# An antibody Fv against a bacterial DUF4258 protein

The target was a bacterial DUF4258 domain-containing protein, and the binder an antibody Fv.

Target sequence: MTGGDALDEFAFSRHAREEIQRRNIAESEVVAVLRQPEQVVPGHGGLQVYQSRIPVQGKQFLLRLVVNDAVDPAVVVTVYRTSKIDKYWRSE

Starting design: VH: QVQLVQSGAEVRKPGASVKVSCKASGDTSISLIISWVRQAPGQGLEWMGSIVFIFGLTAYAQKFQGRVTITADESTSTAYMELSSLRSEDTAIYYCARSRLRNRYLSSWGKGTLVTVSS VL: DIQMTQSPSTLSASIGDRVTITCRASEGIGNYLAWYQQKPGKAPKLLIYKTSNLASGAPSRFSGSGSGTDFTLTISSLQPDDFATYYCQQDYSDALTFGGGTKLEIK

Modelled complex:
């Protein structure tokens, strides 16, 4: 009966924090995607990717948060934004 | 298992400011989000604002916008709430509470800080 | 800000009664609703989160239901320990808001 409480806890790696700054990614959008991702898809190496489309100056991008949820708390490993939405977007 | 320890009671005159602290202890390896909620005598709960520690991202209730400032010091795991231009109506118990990142329900609460505003 | 309307403001009930408290949001909030219990002189305590999930340590006689704009907290069989004030709260938006509270008097 432990479920959802552990999944609501997240940490950010030093690398993820550096990438948010370096890539000039809006921190509010990172929190929003982590809070309510449009999709959670498998990533490289058994990681999960929390992703949502976000508008940037009228153009859609995919904000991708690479998460290790095999640990408690789960860890955001890296964050990046891409215009190549179709490459990563999971169709129903 | 995050415990919240608040600073002690304060007495202020109208027009002054007050700053209340909230120190998180226990398992603080997780991202901290602290909300401030006040309760005037005999009244209900009133959310004032919240802060996401690692980013310093704040949200404020419209009623308090311009009078409240919420800050955080991640290195000491401490949040602060400063309320300016105090009025007698600001007499209340001020609680800090911890929310989770994905869902902002308030899972752990401090014991409250009484702020009394009187001439 | 999303307004939360809670009713009734005061409720008197006997030990063993089934008690229902309602909460209405001014716009749809999905299932992002929590309930808190507050006893006199104490901080509030989380009781229900995400509409229907019991918080750790909450008695099983408490249940929550609803969706969208209309929500209920139910106590299936009132106990002496349930004398308290109950608050609903939405966490759908960045600006959290509480209902006005329901004071439960056991009689």
């Amino acid at each position: 009966m432990t479920g959802g409480d552990a999944l609501d806890e997240f940490a950010f790696s030093r690398h993820a924090r550096e990438e948010i700054q370096r890539r000039n990614i809006a921190e509010s959008e990172v929190v929003a995607v982590l809070r309510q991702p449009e999709q959670v898809v498998p990533g490289h190496g058994g990681l999960q990717v929390y992703q949502s489309r976000i508008p940037v100056q009228g153009k859609q991008f995919l904000l991708r948060l690479v998460v290790n949820d095999a640990v408690d708390p789960a860890v955001v490993v890296t964050v990046y934004r891409t215009s190549k939405i179709d490459k990563y977007w999971r169709s129903e | 298992q995050v415990q919240l320890v608040q600073s002690g009671a304060e007495v202020r005159k109208p027009g002054a400011s007050v700053k209340v602290s909230c120190k998180a202890s226990g398992d603080t390896s997780i991202s901290l989000i602290i909300s401030w909620v006040r309760q005037a005598p005999g009244q209900g709960l009133e959310w004032m604002g919240s802060i996401v520690f690692i980013f310093g991202l704040t949200a404020y209730a419209q009623k308090f916008q311009g009078r409240v400032t919420i800050t955080a010091d991640e290195s000491t795991s401490t949040a602060y709430m400063e309320l300016s231009s105090l009025r007698s109506e600001d007499t209340a118990i001020y609680y800090c509470a911890r929310s989770r990142l994905r869902n902002r329900y308030l899972s752990s609460w401090g014991k409250g800080t009484l702020v009394t505003v009187s001439s | 800000d999303i307004q939360m309307t809670q009713s009734p403001s005061t409720l008197s009930a006997s030990i063993g009664d089934r008690v229902t408290i309602t909460c209405r949001a001014s716009e749809g909030i999905g299932n992002y609703l929590a309930w808190y219990q507050q006893k006199p002189g104490k901080a509030p305590k989380l009781l229900i989160y995400k509409t229907s999930n019991l918080a750790s340590g909450a008695p099983s006689r408490f249940s929550g239901s609803g969706s969208g704009t209309d929500f209920t907290l139910t106590i299936s069989s009132l106990q002496p320990d349930d004398f308290a004030t109950y608050y609903c709260q939405q966490d759908y938006s960045d600006a959290l808001t509480f209902g006005g509270g329901t004071k439960l008097e056991i009689k």

Every structure and binding effect described here was computed, and none was measured. Binder residues carry H: or L: for the heavy or light chain, numbered sequentially along each, while unprefixed residues belong to the target.

The starting design sat across a short target strand, Glu9 to Phe12, and the neighbouring helices. H:Ile54, H:Phe55 and H:Leu57 from CDR-H2, with H:Leu101 from CDR-H3, covered a hydrophobic patch made of Phe10, Phe12, Ile20, Val31 and Leu34. H:Ser31 hydrogen-bonded to the strand's backbone. Around the rim, H:Arg98 and H:Arg100 formed salt bridges with Glu9, and H:Glu74 with Arg17, while the light chain reached Asp5 and Arg35.

In each round a script mutated the incumbent, the best design so far, and the variant was compared with it.

## CDR-H3, CDR-H2 and the hydrophobic patch

Round 1 made H:p.Leu101Asp, replacing a leucine that rested on Phe10, Val31 and Leu34. Against the incumbent, the mutation was predicted to leave a far poorer binder. The variant could not be placed reliably on the target. A carboxylate among those side chains would give up its water with no charged partner to compensate, which probably explained the loss.

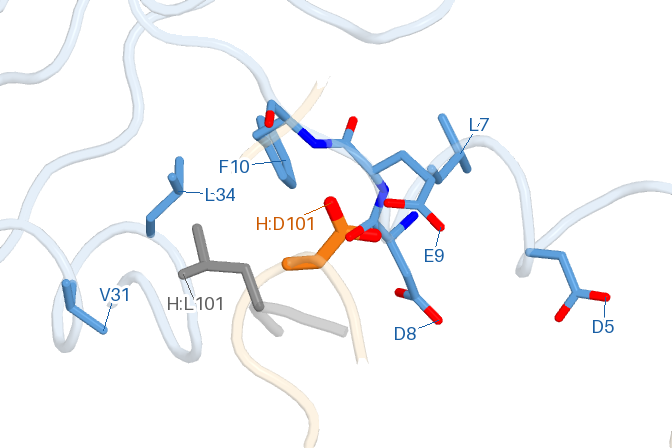
H:p.Leu101Asp overlaid on the earlier pose near Phe10, Val31 and Leu34, with the old side chain gray, the new one orange and target residues blue. Each close-up shows one of several predicted models, with close polar atoms joined by dashes; the text follows the consensus of the predictions, so the two can differ.

Round 2 tried H:p.Phe55Tyr, on a ring that nestled among Phe12, Ile20, Glu27 and Val31. The model said this greatly weakened the interface, and it found no dependable binding position. Tyrosine adds only a hydroxyl, so the site seemed to have little room or tolerance for a polar tip.

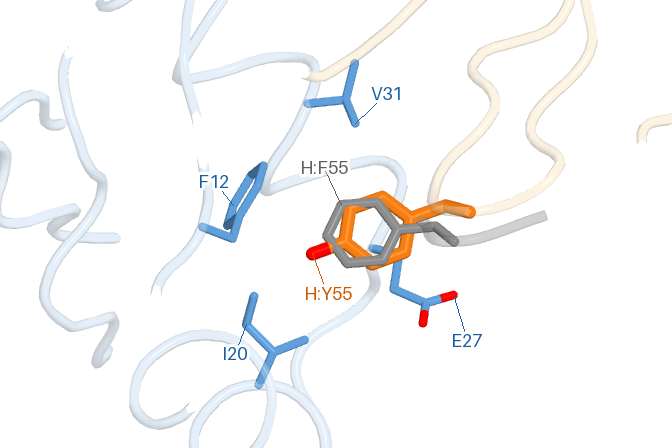
H:p.Phe55Tyr beside Phe12, Ile20, Glu27 and Val31.

Round 3 combined H:p.Leu57Pro/H:p.Arg98Lys/H:p.Tyr105Asn. The leucine had lain against Glu27, Ser28 and Val31, the arginine had paired with Glu9, and the tyrosine had hydrogen-bonded to Asp5 and Asp8. The prediction: a far worse binder. H:Lys98 kept the salt bridge, but H:Pro57 and H:Asn105 made no lasting contact. Their shorter reach was a plausible cause, though no mutation was tested alone.

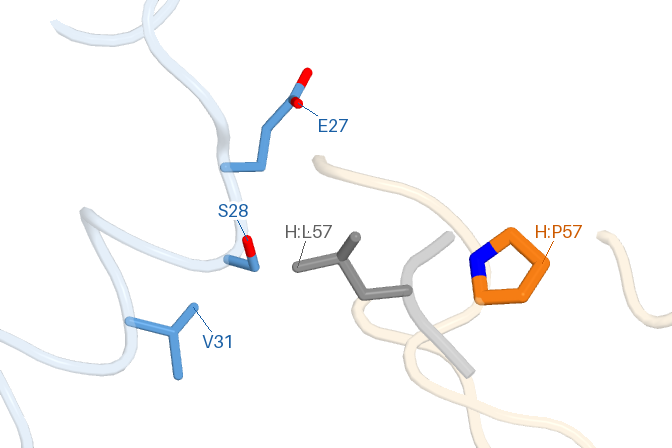
H:p.Leu57Pro near Glu27, Ser28 and Val31.

Round 4 brought H:p.Ile54Pro/H:p.Leu57His/L:p.Tyr49Ser. H:Ile54 had touched Phe12 and Arg17, H:Leu57 the helix from Glu27 to Val31, and L:Tyr49 had hydrogen-bonded to Asp5. With these made, the Fv was expected to bind much worse. Its placement became uncertain. Proline may have distorted CDR-H2, but the blame could not be divided.

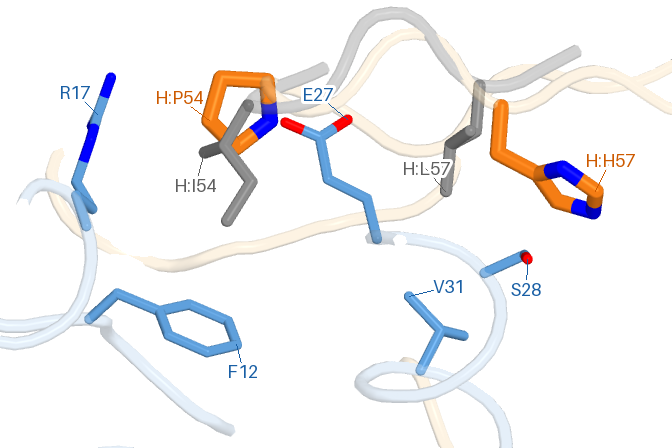
H:p.Ile54Pro and H:p.Leu57His with Phe12, Arg17, Glu27, Ser28 and Val31.

Round 5 paired H:p.Phe55Ser/L:p.Tyr32Lys, changing the ring beside Phe12 and Ile20 and a tyrosine that only grazed Gln36. The variant's predicted affinity was far lower than the incumbent's, and no trustworthy complex emerged. Serine would leave the ring's space largely empty, making it the likelier culprit, although the lysine could have contributed.

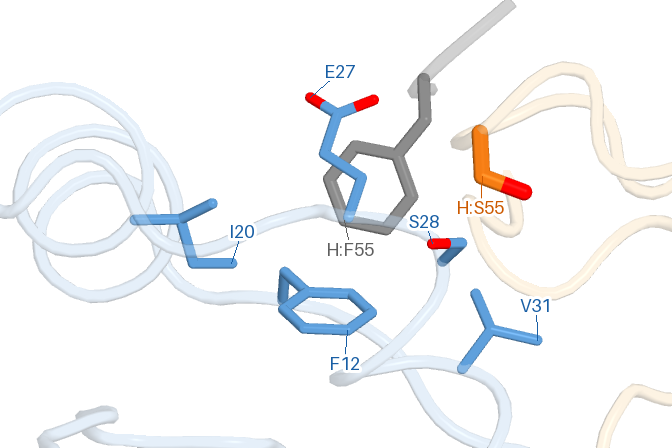
H:p.Phe55Ser among Phe12, Ile20, Glu27, Ser28 and Val31.

Round 6 made H:p.Phe55Lys alone, at the same site among Phe12, Ile20, Glu27 and Val31. As a result, modelled affinity fell steeply, again without a settled pose. Although Glu27 offered an opposite charge nearby, the site apparently wanted a nonpolar ring. The starting design remained the incumbent.

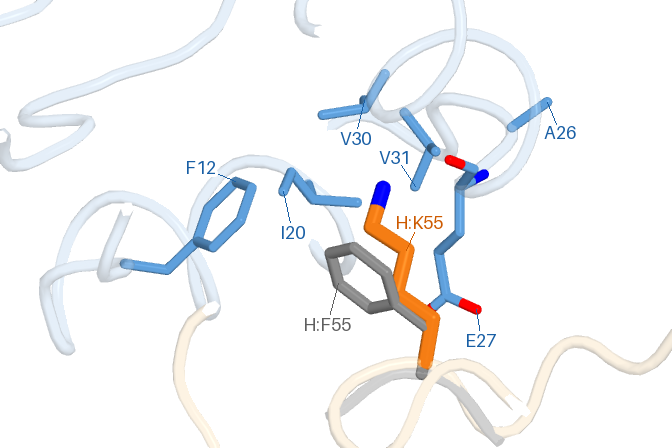
H:p.Phe55Lys overlaid on the earlier pose near Phe12, Ile20, Glu27 and Val31.

## The strand edge and the surrounding loops

Round 7 tested H:p.Ser31Gly. The serine had bonded to the backbone of Phe10 through both its main chain and its hydroxyl. Against the incumbent, this was predicted to leave an essentially unchanged binder. Glycine kept the main-chain bond, while the hydroxyl bond and H:Leu101's contact with Phe10 disappeared. The hydroxyl therefore looked dispensable, but without a gain the serine stayed.

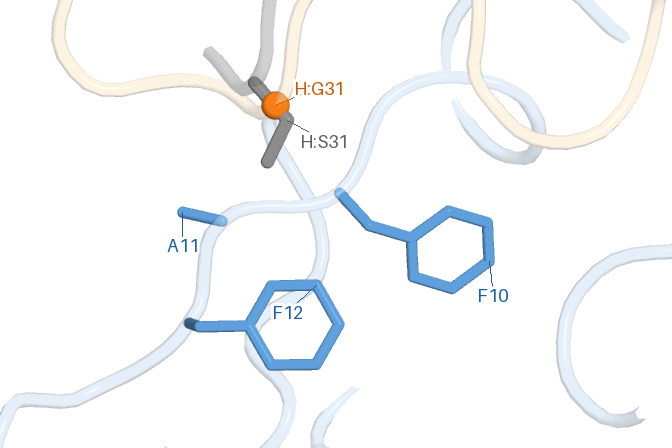
H:p.Ser31Gly alongside Phe10, Ala11 and Phe12.

Round 8 applied H:p.Arg98His/H:p.Leu101Asn/H:p.Arg102Glu. These positions had held the Glu9 salt bridge, the contact with Phe10, Val31 and Leu34, and an arginine lying against Asp8, Phe10 and Arg35. The model said the set severely weakened the interface and left the pose unresolved. A polar group on the patch, a weakened ion pair and an acid near Asp8 were all possible causes.

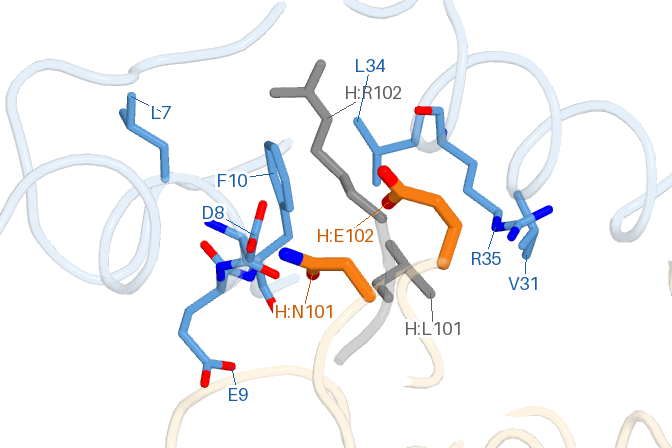
H:p.Leu101Asn and H:p.Arg102Glu overlaid on the earlier pose near Asp8, Phe10, Val31, Leu34 and Arg35.

Round 9 introduced H:p.Ile54Asp/H:p.Leu101Val/H:p.Arg104Val. The isoleucine had met Phe12 and Arg17, the leucine Phe10, Val31 and Leu34, and the arginine had leaned on the like-charged Arg35. The computed verdict: a much worse binder, with no reliable docking. Any relief of repulsion was perhaps outweighed by putting a charge beside Phe12 and shortening the side chain at H:101.

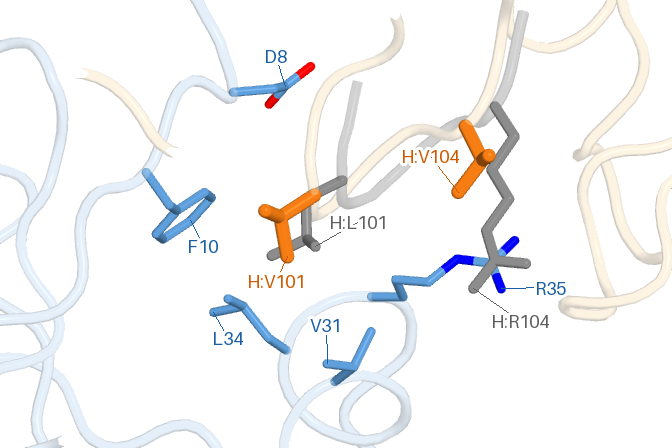
H:p.Leu101Val and H:p.Arg104Val near Asp8, Phe10, Val31, Leu34 and Arg35.

Round 10 made H:p.Leu57Met/H:p.Asn103Asp/L:p.Tyr92Thr. H:Leu57 had covered Glu27, Ser28 and Val31, H:Asn103 had brushed Asp8, and the backbone of L:Tyr92 had bonded to Arg35. With these changes, the Fv was expected to bind worse. Methionine missed Val31, the aspartate still brushed Asp8, and threonine only skimmed Arg35. H:Leu101 also lost Phe10 and Leu34, and H:Tyr105 lost Asp5, suggesting a general loosening.

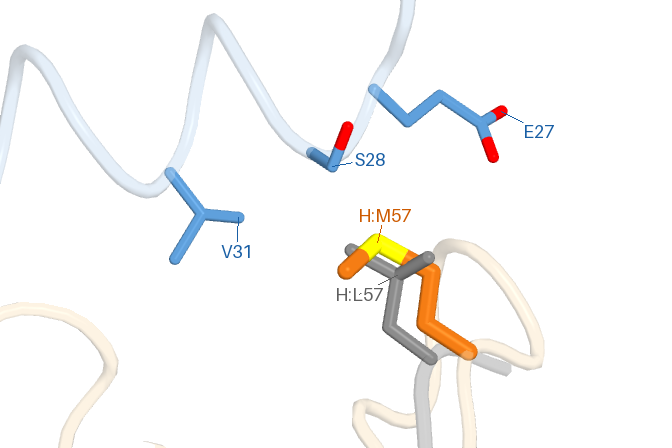
H:p.Leu57Met beside Glu27, Ser28 and Val31.

Round 11 tried H:p.Ile30Leu/H:p.Leu57Phe/H:p.Arg98Ser, at residues that had touched Pro73, lain along the Glu27 helix and paired with Glu9, respectively. Predicted affinity for this variant was far below the incumbent's, and its position was uncertain. Losing the salt bridge or crowding the helix might have been responsible. The starting design still stood.

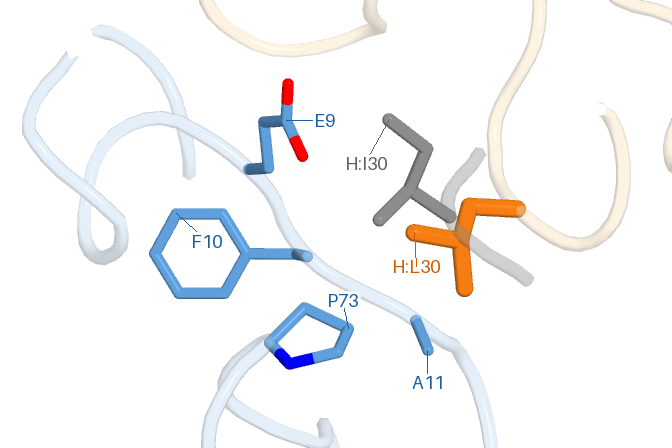
H:p.Ile30Leu near Glu9, Phe10, Ala11 and Pro73.

## The target from Asp8 to Arg17

Round 12 made H:p.Arg100Ser, replacing an arginine that lay against Asp8 and Glu9 and formed a salt bridge with the latter. As a result, predicted affinity increased, and the variant became the incumbent. The serine hydrogen-bonded to the backbone of Asp8. H:Leu101 traded Phe10 for Phe12, and H:Tyr105 lost its bond to Asp5. With H:Arg98 already serving Glu9, the arginine may have been redundant, and a small polar residue may have let the loop settle better.

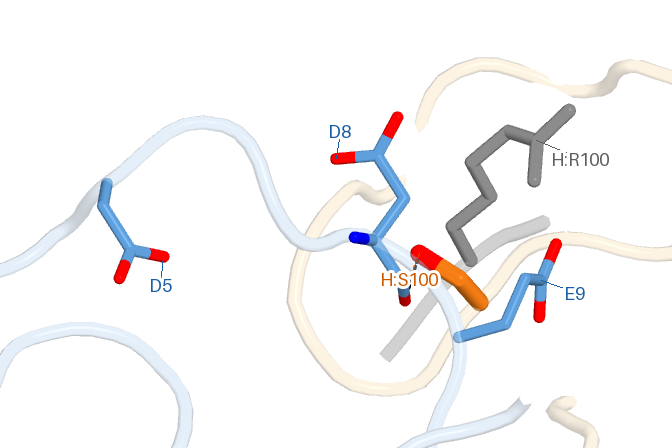
H:p.Arg100Ser with Asp5, Asp8 and Glu9.

Round 13 tested H:p.Ile54Leu. In the new incumbent, the isoleucine rested on Phe12 and its backbone hydrogen-bonded to Arg17. Against that design, the mutation was predicted to leave a poorer binder. Leucine touched both residues but dropped the hydrogen bond, and H:Ser31 lost its hydroxyl bond to Phe10. Since the two side chains are isomers, shape was the probable difference.

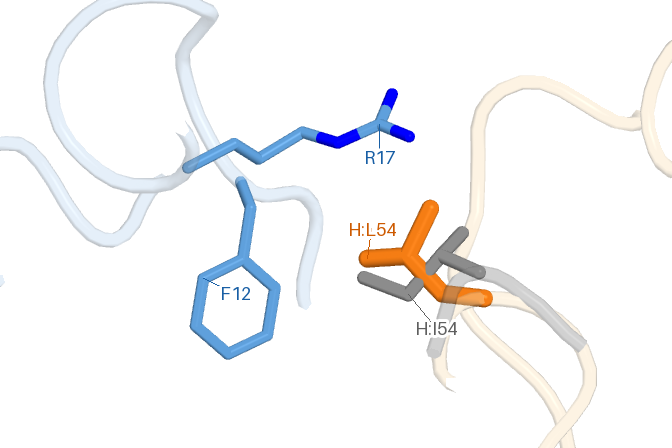
H:p.Ile54Leu next to Phe12 and Arg17.

Round 14 tried H:p.Ser31Thr, at the serine bonded to Phe10's backbone. The model said this left the interface about as strong as before. Threonine preserved the serine's bonds, while H:Ile54 gained packing with Arg17 and H:Leu101 with Val31. Those additions brought no clear benefit, and the serine was kept. As with glycine, retaining the main-chain pairing appeared to be enough.

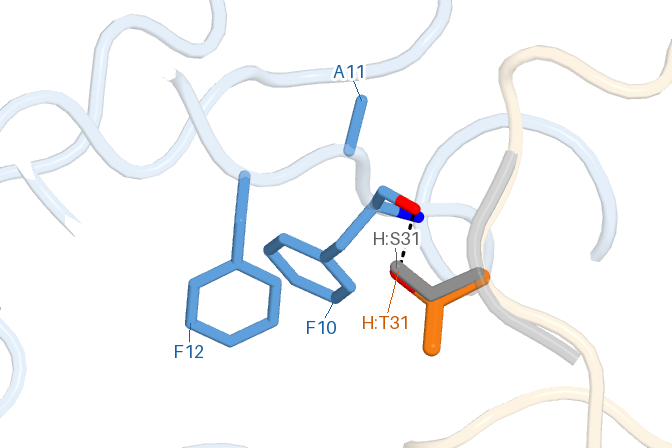
H:p.Ser31Thr alongside Phe10, Ala11 and Phe12.

Round 15 made H:p.Ile54Phe, again replacing the isoleucine that touched Phe12 and bonded to Arg17. The prediction: a far worse binder. The ring lay against Arg17 but lost both the hydrogen bond and Phe12. Taken with the leucine result, this suggested that the site needed a compact, beta-branched shape as well as hydrophobicity.

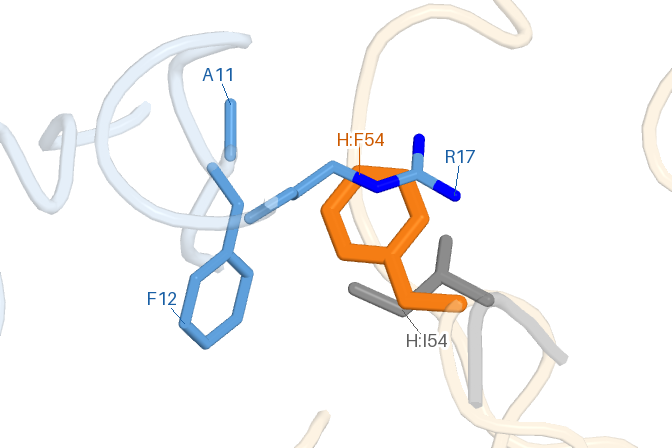
H:p.Ile54Phe near Ala11, Phe12 and Arg17.

## CDR-H3 and its neighbours

Round 16 paired H:p.Leu101Phe/L:p.Asp91Thr. The leucine by then touched Phe12 and Leu34, and the aspartate's backbone bonded to Arg35. With both made, the Fv was expected to bind better, and this became the incumbent. H:Phe101 spanned Phe10, Phe12, Val31 and Leu34, and its backbone bonded to Asp8, Glu9 and Arg35. H:Arg102 gained a main-chain bond with Asp8, H:Ser31 reached Phe12 and H:Ile54 leaned on Arg17. L:Thr91 made no persistent contact. Fuller coverage of the patch seemed the likely benefit, though the two mutations were never separated.

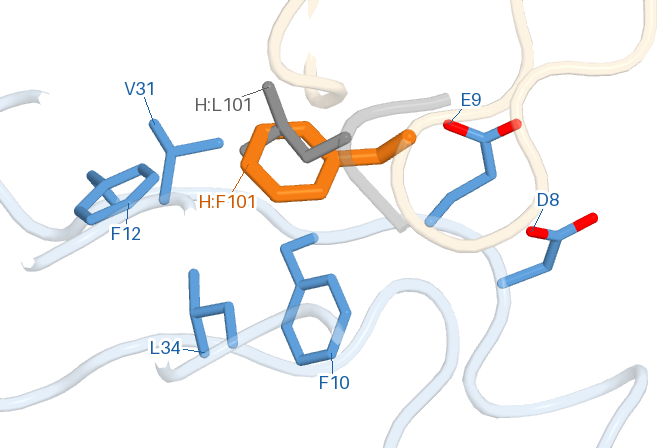
H:p.Leu101Phe among Asp8, Glu9, Phe10, Phe12, Val31 and Leu34.

Round 17 combined H:p.Ser31Tyr/H:p.Phe101Ile/L:p.Tyr49His. The serine had bonded to Phe10 and touched Phe12, the phenylalanine had spanned the patch, and the tyrosine had just grazed Asp5. The variant's modelled affinity was far lower than the incumbent's. H:Tyr31 lost hold of the strand. H:Ile101 kept the hydrophobic contacts and the Arg35 bond, but not the bonds to Asp8 and Glu9. H:Arg102 lost its main-chain bond to Asp8, and H:Tyr105 its packing there. New bonds from L:His49 to Gly3 and H:Ser100 to Asp8 did not compensate. Disrupted backbone pairing was a plausible cause, with no single mutation isolated.

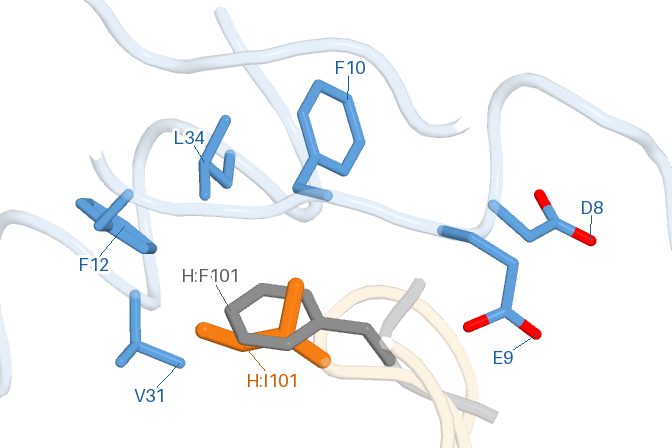
H:p.Phe101Ile with Asp8, Glu9, Phe10, Phe12, Val31 and Leu34.

Round 18 made H:p.Ile30Met/H:p.Ser99Glu/L:p.Tyr32Arg. The isoleucine had rested on Pro73, the serine had no regular partner, and the tyrosine had brushed Gln36. As a result of the three, predicted affinity increased, and all were kept. H:Met30 touched Glu9 as well as Pro73, H:Glu99 formed a salt bridge with Arg35, and L:Arg32 only skimmed Arg35 and Gln36. H:Leu57 exchanged Glu27 for Val31, while H:Ser31 lost Phe12 and H:Arg102 lost Phe10. An acid plausibly suited a spot where binder arginines crowded Arg35, but the credit belonged to the set.

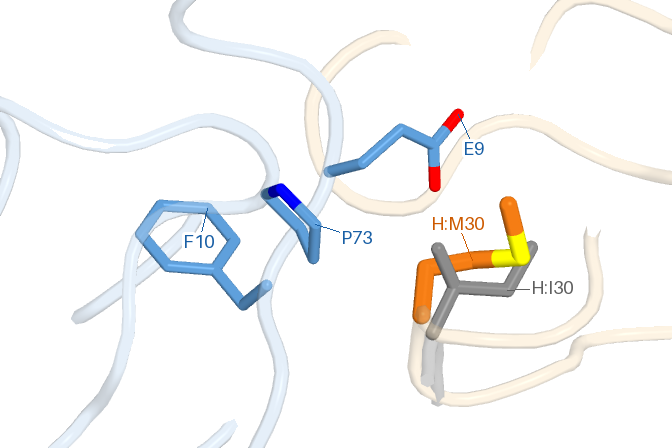
H:p.Ile30Met near Glu9, Phe10 and Pro73.

## The whole interface

The round 18 variant was the best overall, carrying H:p.Ile30Met/H:p.Ser99Glu/H:p.Arg100Ser/H:p.Leu101Phe/L:p.Tyr32Arg/L:p.Asp91Thr. It was predicted to bind far better than the starting design, with a confidently modelled interface.

Final design: VH: QVQLVQSGAEVRKPGASVKVSCKASGDTSMSLIISWVRQAPGQGLEWMGSIVFIFGLTAYAQKFQGRVTITADESTSTAYMELSSLRSEDTAIYYCARESFRNRYLSSWGKGTLVTVSS VL: DIQMTQSPSTLSASIGDRVTITCRASEGIGNRLAWYQQKPGKAPKLLIYKTSNLASGAPSRFSGSGSGTDFTLTISSLQPDDFATYYCQQTYSDALTFGGGTKLEIK

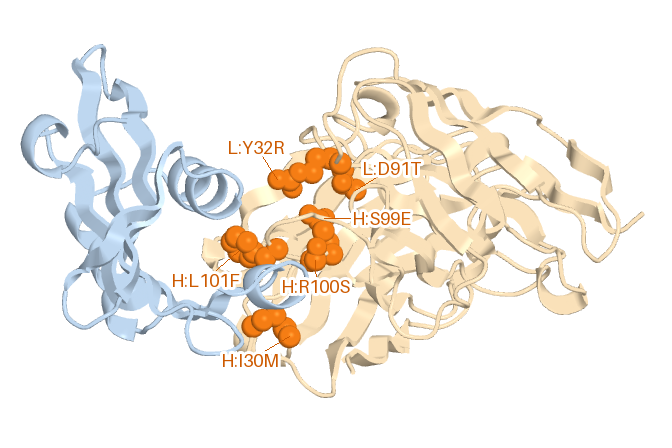
The final complex, with the target pale blue, the binder pale orange and side chains that differ from the start shown as orange spheres.

## What this target wants

The predictions favored closely fitted nonpolar side chains on the patch formed by Phe10, Phe12, Ile20, Val31 and Leu34. That meant phenylalanine at H:55, isoleucine at H:54 and, in the best designs, phenylalanine at H:101. Leucine remained at H:57, where alternatives were tried only in combinations.

Along Asp8 to Phe10, they favored backbone hydrogen bonds, with a small residue at H:31 and serine over arginine at H:100. At the rim, the best design paired H:Arg98 with Glu9, H:Glu74 with Arg17 and H:Glu99 with Arg35. It also held H:Tyr105 against Asp8 and H:Met30 against Pro73, though none of these rim residues was tested alone.

The predictions argued against charge on the patch, even an added hydroxyl at H:55, and leucine or phenylalanine at H:54. More tentatively, they disfavored bulk at H:31 and proline in CDR-H2.